# Editing a nanobody against an S1 domain protein

The target is an RNA binding S1 domain protein from Actinomycetes. The site is a patch of strands and adjoining loops that mixes hydrophobic and charged side chains.

Target sequence: MPHQDGAHSAWDLFVAGHEVGDVLIAPVTKAVPVGVFVRLSKTIEGLVHQDSLSGAPDVGDLLRVRIDEIDRTRRRVRLSAS

Starting nanobody: QVQLQESGGGLVQAGGSLRLSCAAAGRSVSSYAFGWFRQAPGKEREFVGTMDADGTVTYYADSVKGRFIISRDNAKNTVYLQMNSLKPEDTAVYYCAALKEAIIKRKSWPYWGQGTQVTVSS

The two are predicted to dock like this:
Amino acid sequence: MPHQDGAHSAWDLFVAGHEVGDVLIAPVTKAVPVGVFVRLSKTIEGLVHQDSLSGAPDVGDLLRVRIDEIDRTRRRVRLSAS
Amino acid sequence: QVQLQESGGGLVQAGGSLRLSCAAAGRSVSSYAFGWFRQAPGKEREFVGTMDADGTVTYYADSVKGRFIISRDNAKNTVYLQMNSLKPEDTAVYYCAALKEAIIKRKSWPYWGQGTQVTVSS
Repeated sequence: MPHQDGAHSAWDLFVAGHEVGDVLIAPVTKAVPVGVFVRLSKTIEGLVHQDSLSGAPDVGDLLRVRIDEIDRTRRRVRLSAS
Repeated sequence: QVQLQESGGGLVQAGGSLRLSCAAAGRSVSSYAFGWFRQAPGKEREFVGTMDADGTVTYYADSVKGRFIISRDNAKNTVYLQMNSLKPEDTAVYYCAALKEAIIKRKSWPYWGQGTQVTVSS
């Protein structure tokens, strides 16, 4: 839900510039039981599910990831390591 | 197995540009993700940027984003770091490194060059 001042929210800019299937390099920000979060922009993170991980990345590691889903209603991005 | 050698360092005025080269031997550059790192006197080595093995995506440290560009030339088996809008705080020994893994570590890379000095005068 965009409610930032200015022309575009960070979420709006992200969805305008990305689509499912896109590949990125992104840093790990947090490990959780189901996988890791990675930073996609200064205010947006996505989840990489553990099933796609070949190891146990640490916070700060970089992952090559593919966007699997952009949920515009919940403002969530899901990714897989590629 | 891959052997890396940096070149192209030197003295440059602030605001100037410089292109570093990382020549690879023993293996093709298309088999590796590449990273550029730098170390200023008295500081820890820091990550500058990386390019994946396919050469399709890059990632840069915030301090250099928008100013530095990584590229490669497979025919010359060489990776480049184009450094623009140089600042005195960019002064450091620059290293290239190579990695053949899905998880790209910021510090723990198996193959390193010997380094090339970049000095940016104010």

Structures and binding outcomes alike were computed, with nothing measured at the bench. Each candidate was made from, and compared with, the best design so far, called the parent. Numbering runs sequentially along each chain, without an antibody scheme.

The nanobody's CDR2 initially covered target strand residues V23 to P27 and R64, while CDR3 lay along the target's G55 to L63.

## 1. D54E and V57A

In CDR2, D54 formed a salt bridge with target R64, and V57 rested on target V23, L24 and I25. Predicted binding was stronger after the edits, making this the parent. E54 kept the bridge and A57 kept the same neighbours, so the contacts leave the gain unexplained, though glutamate's extra reach may help.

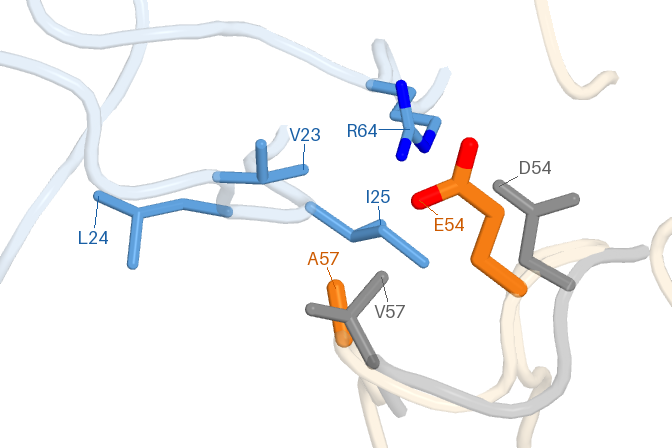
V57A and D54E beside target V23, L24, I25 and R64, with old side chains gray, new ones orange and target residues blue. Dashes in these pictures mark polar contacts in a single prediction; a bond that most other predictions lack is treated as absent in the text.

## 2. Y59G and I103V

The binder's Y59 lay across target I25, P27 and L62, and I103 nestled against target G55, P57, D61 and L63. This candidate scored far below the parent and had no reliable placement. Both edits removed hydrophobic surface, which may have loosened both loops at once.

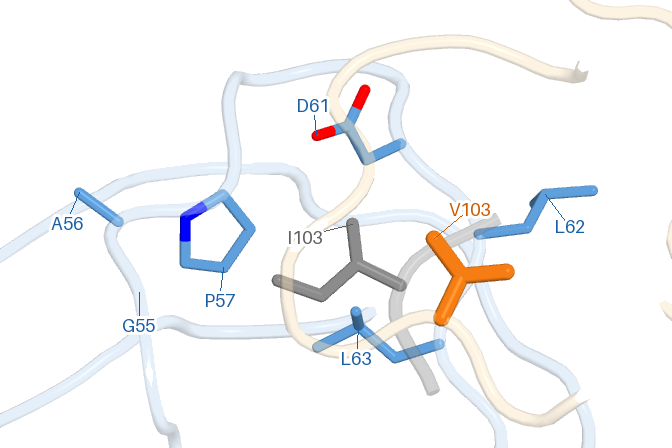
I103V near target G55, P57, D61 and L63.

## 3. I104E and K105N

In CDR3, I104 touched target L62 and shared a backbone hydrogen bond with it, while K105 bridged to target D58 and D61. The pair was predicted to be severely damaging, leaving the complex uncertain. Plausibly, glutamate suited the leucine poorly, and neutral asparagine could not replace the salt bridges.

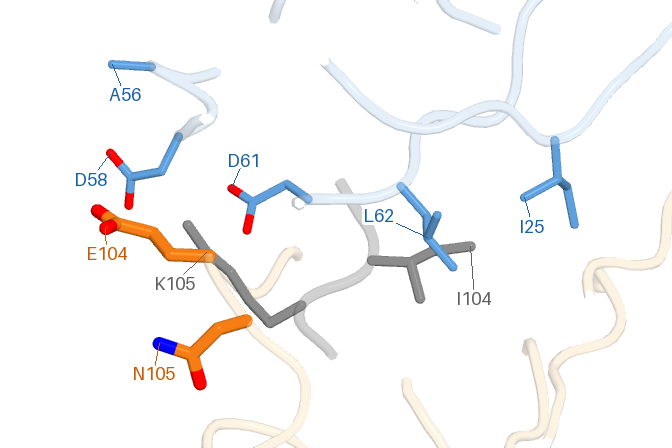
K105N and I104E, overlaid on the parent's pose, by target D58, D61 and L62.

## 4. D52E, I103N and I104V

The binder's D52 paired with target R64, while I103 and I104 met the stretch around target L62. The candidate ranked much lower, with no dependable binding mode. Charge was preserved at 52, but the longer acid, the polar asparagine or the smaller valine could each have spoiled the fit.

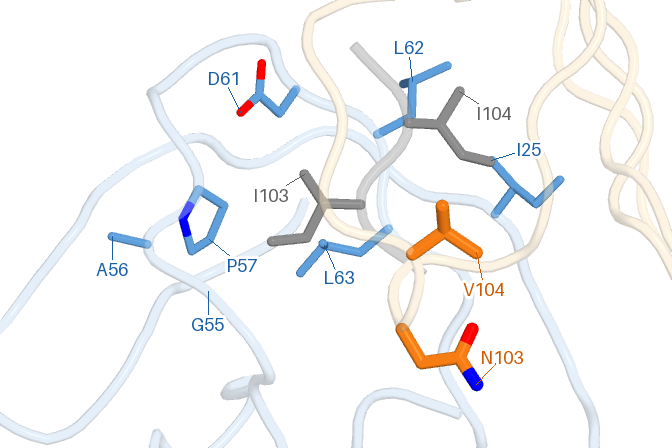
I103N and I104V, overlaid on the parent's pose, near target P57, L62 and L63.

## 5. Y59H, A102S and I103L

The binder's Y59 covered target I25, P27 and L62, A102 made a backbone hydrogen bond to target R64, and I103 sat by target P57 and L63. Predicted binding was far weaker, and no convincing pose emerged. Histidine is more polar than tyrosine and leucine branches differently from isoleucine, so even modest changes may matter here.

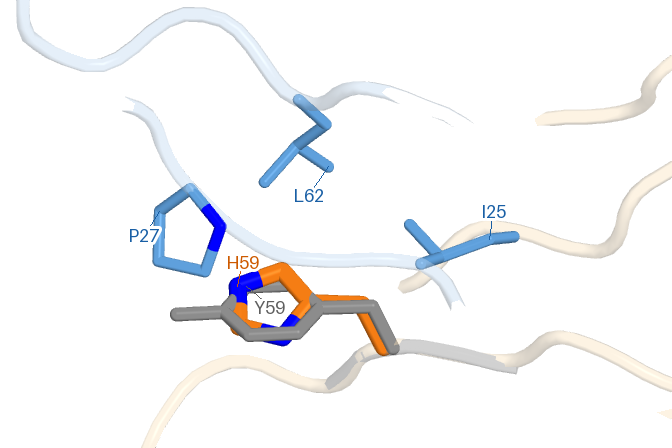
Y59H, overlaid on the parent's pose, by target I25, P27 and L62.

## 6. T50K and D52S

In CDR2, T50 leaned on target I25 and D52 was salt-bridged to target R64. Together the edits were predicted to weaken binding sharply, and the orientation became uncertain. Removing an acid while adding a lysine probably made this loop a poorer partner for the arginine.

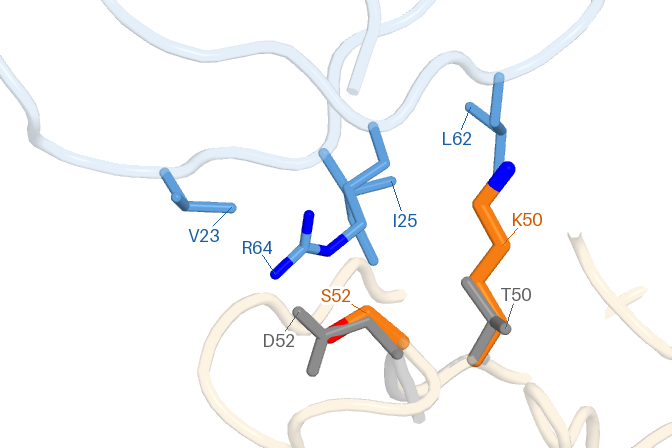
T50K and D52S, overlaid on the parent's pose, near target I25 and R64.

## 7. E54D, Y59L and I104L

The binder's E54 bridged to target R64, while Y59 and I104 both touched target L62. This combination scored well below the parent, without a trustworthy pose. Aspartate at 54 had made the same bridge in the starting design, so suspicion falls more on the leucines, which kept hydrophobicity but changed shape.

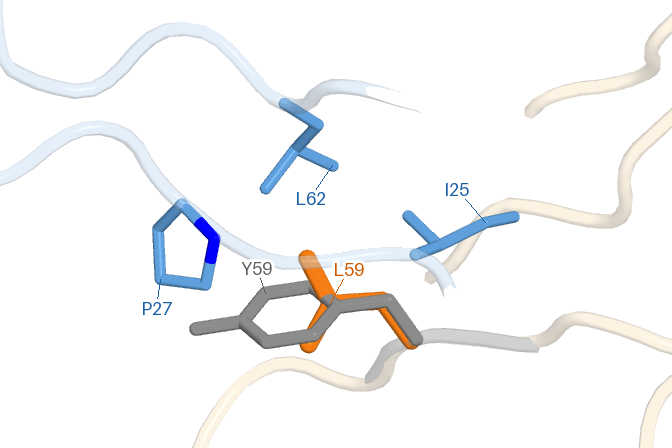
Y59L, overlaid on the parent's pose, against target I25, P27 and L62.

## 8. I103Y and I104R

These CDR3 isoleucines contacted target P57 and L63, among others, and target L62, respectively. Replacing them was predicted to be highly damaging, and the nanobody had no clear position. Tyrosine may have crowded the target's loop, and arginine brought charge to a hydrophobic contact.

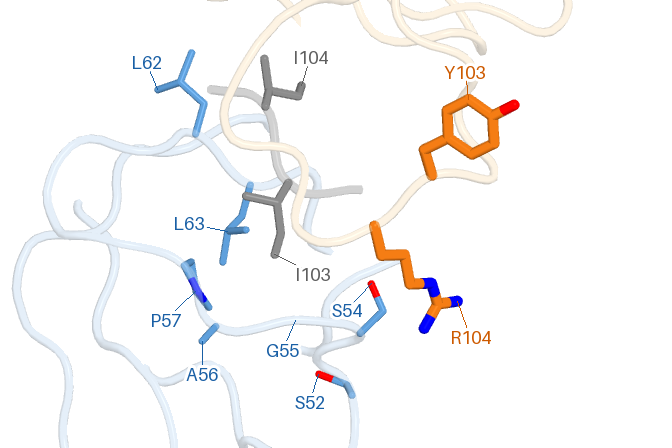
I103Y and I104R, overlaid on the parent's pose, near target G55, P57, L62 and L63.

## 9. D52Y, K105H and R106E

The binder's D52 paired with target R64, and K105 with target D58 and D61. R106 touched target L62 and hydrogen-bonded to the backbone of target G60. The candidate ranked far lower, its interface unresolved. Likely causes were lost charge pairing and a new acid near the target's aspartates.

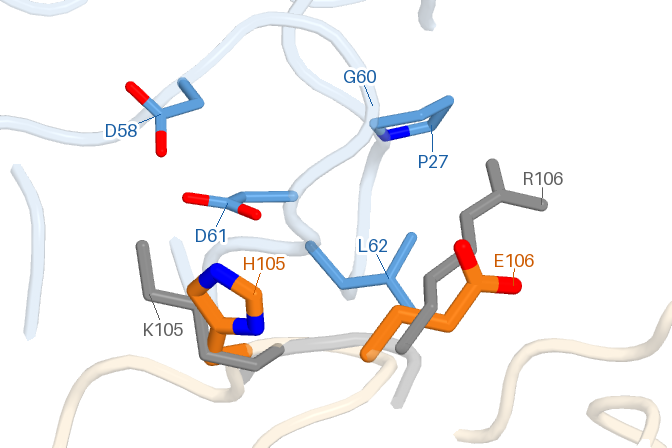
K105H and R106E, overlaid on the parent's pose, near target D58, G60, D61 and L62.

## 10. D52T, I103Y and I104F

The binder's D52 engaged target R64, and the two isoleucines lay along target D61 to L63. Predicted binding became much weaker, with no credible complex. The rings may have been too bulky, although losing the acid could also account for the result.

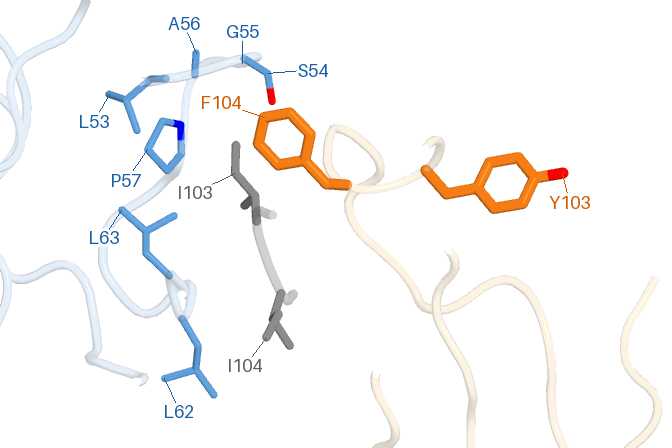
I103Y and I104F, overlaid on the parent's pose, by target P57, L62 and L63.

## 11. Y59W and I104L

The binder's Y59 and I104 shared target L62, with the tyrosine also reaching target I25 and P27. The candidate scored far below the parent and could not be placed reliably. Both replacements were hydrophobic, again suggesting that this patch is sensitive to shape.

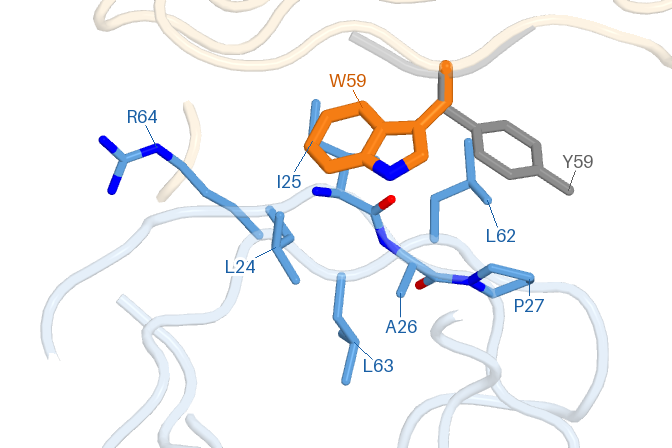
Y59W, overlaid on the parent's pose, beside target I25, P27 and L62.

## 12. T58S and R106L

In CDR2, T58 only grazed target I25. In CDR3, R106 contacted target L62 and the backbone of target G60. The pair was predicted to be advantageous and was carried forward. S58 still grazed the isoleucine, while L106 gave up the hydrogen bond but stayed against target L62. A nonpolar neighbour may suit that leucine better, though neither edit was tested alone.

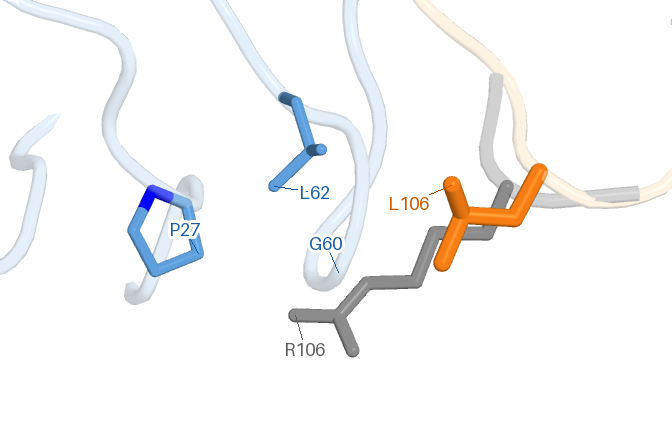
R106L beside target P27, G60 and L62.

## 13. D52V and Y59N

The binder's D52 still bridged to target R64. Y59, besides its hydrophobic contacts, now hydrogen-bonded to target R39. These edits were predicted to weaken binding greatly, leaving no well-defined pose. Valine cannot form a salt bridge, and asparagine probably covered too little of the hydrophobic patch.

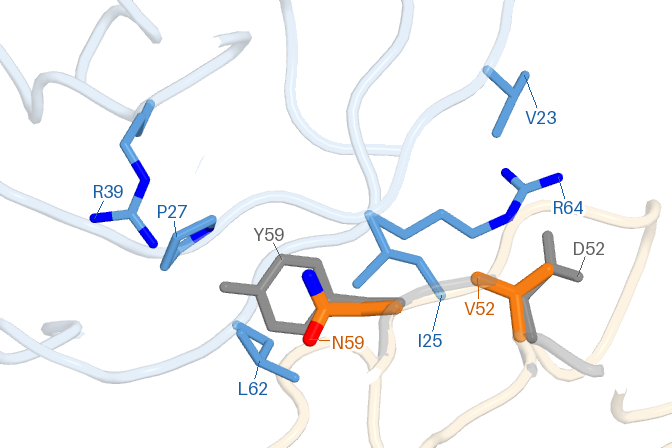
Y59N and D52V, overlaid on the parent's pose, near target I25, R39, L62 and R64.

## 14. D52S, Y59T and I103A

These binder residues contacted target R64, the patch around target I25, and the surface by target P57, respectively. The candidate ranked much lower, and its placement was doubtful. Every side chain shrank, presumably sacrificing charge pairing and packing together.

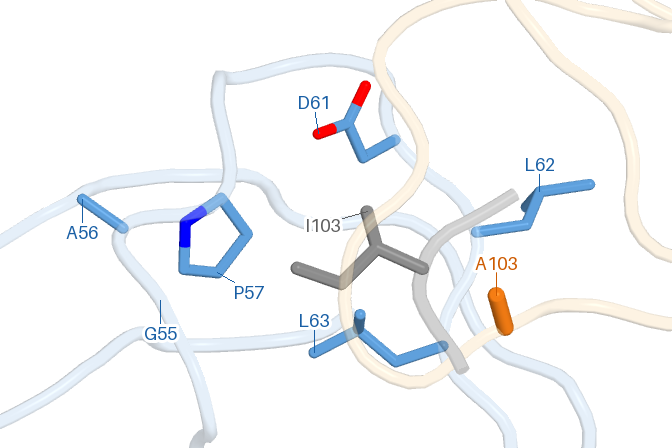
I103A near target G55, P57, D61 and L63.

## 15. T56I, A102G and W109F

In CDR2, T56 hydrogen-bonded to target R64. In CDR3, A102 only brushed target S54 and L62 to R64, and W109 had no consistent contact. This candidate scored above the parent and replaced it. I56 traded the hydrogen bond for packing against target V23, G102 brushed target L62 and R64, and F109 stayed clear. The new hydrophobic contact is a plausible contributor, but it was not isolated.

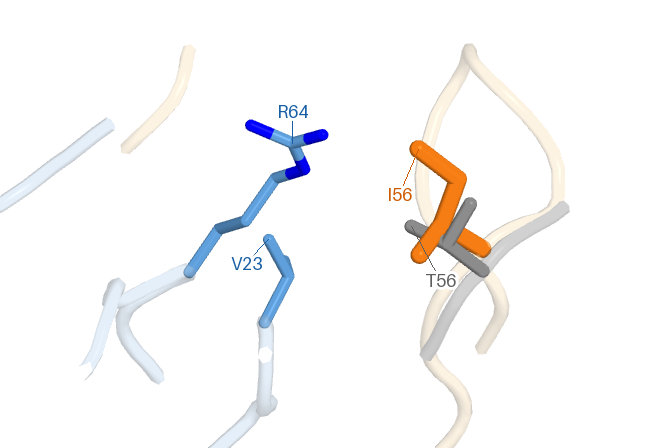
T56I between target V23 and R64.

## 16. T50H, A57W and I104Q

The binder's T50 touched target I25, A57 sat against target V23 to I25, and I104 lay on target L62. Predicted binding was far weaker, with no settled arrangement. Tryptophan may not have fitted where valine and alanine had, and the other edits put polar groups against hydrophobic residues.

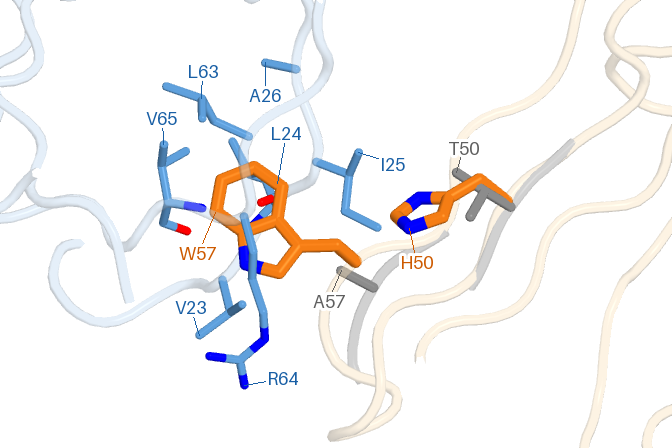
A57W and T50H, overlaid on the parent's pose, by target V23, L24 and I25.

## 17. S31T, A33V and L99M

Neither S31 and A33 in CDR1 nor L99 in CDR3 made lasting contact with the target. The edits were predicted to strengthen binding and were kept. The new residues made no lasting contact either, so the contacts offer no explanation; an indirect effect on loop shape is possible.

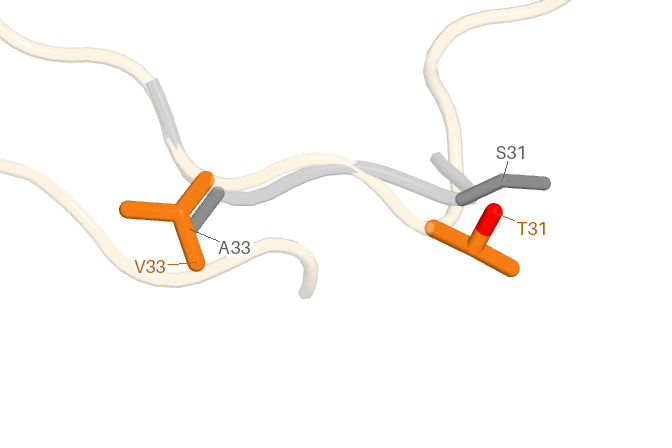
S31T and A33V, with no target residue close enough to be drawn.

## The resulting design

Candidate 17 was the overall best, combining the edits of candidates 1, 12, 15 and 17. It ranked far higher than the starting nanobody, with a confidently predicted interface.

Final sequence: QVQLQESGGGLVQAGGSLRLSCAAAGRSVSTYVFGWFRQAPGKEREFVGTMDAEGIASYYADSVKGRFIISRDNAKNTVYLQMNSLKPEDTAVYYCAAMKEGIIKLKSFPYWGQGTQVTVSS

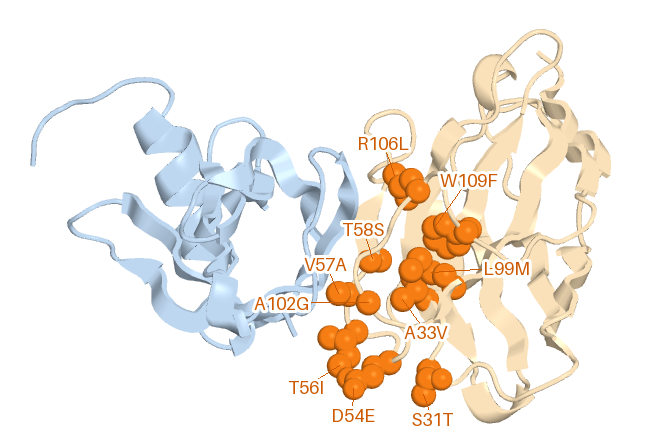
The final complex, with the target pale blue, the binder pale orange and side chains that differ from the start as orange spheres.

## What this target wants

The predictions favor a hydrophobic centre flanked by matched charges. On the binder, Y59 and I104 cover target I25 and L62, with I104 also pairing backbones with that leucine, and I103 fits by target P57 and L63. Acids at binder 52 and 54 meet target R64, while K105 meets target D58 and D61. Around them, the favored residues were compact T50 and A57 and hydrophobic I56 and L106.

The predictions argue against bulk at binder 50 or 57, an acid at 106, and replacing D52, Y59, I103, I104 or K105. Every candidate altering one of those last residues ranked far lower, even with similar side chains. Because edits always came in groups, the importance of any single position remains an inference.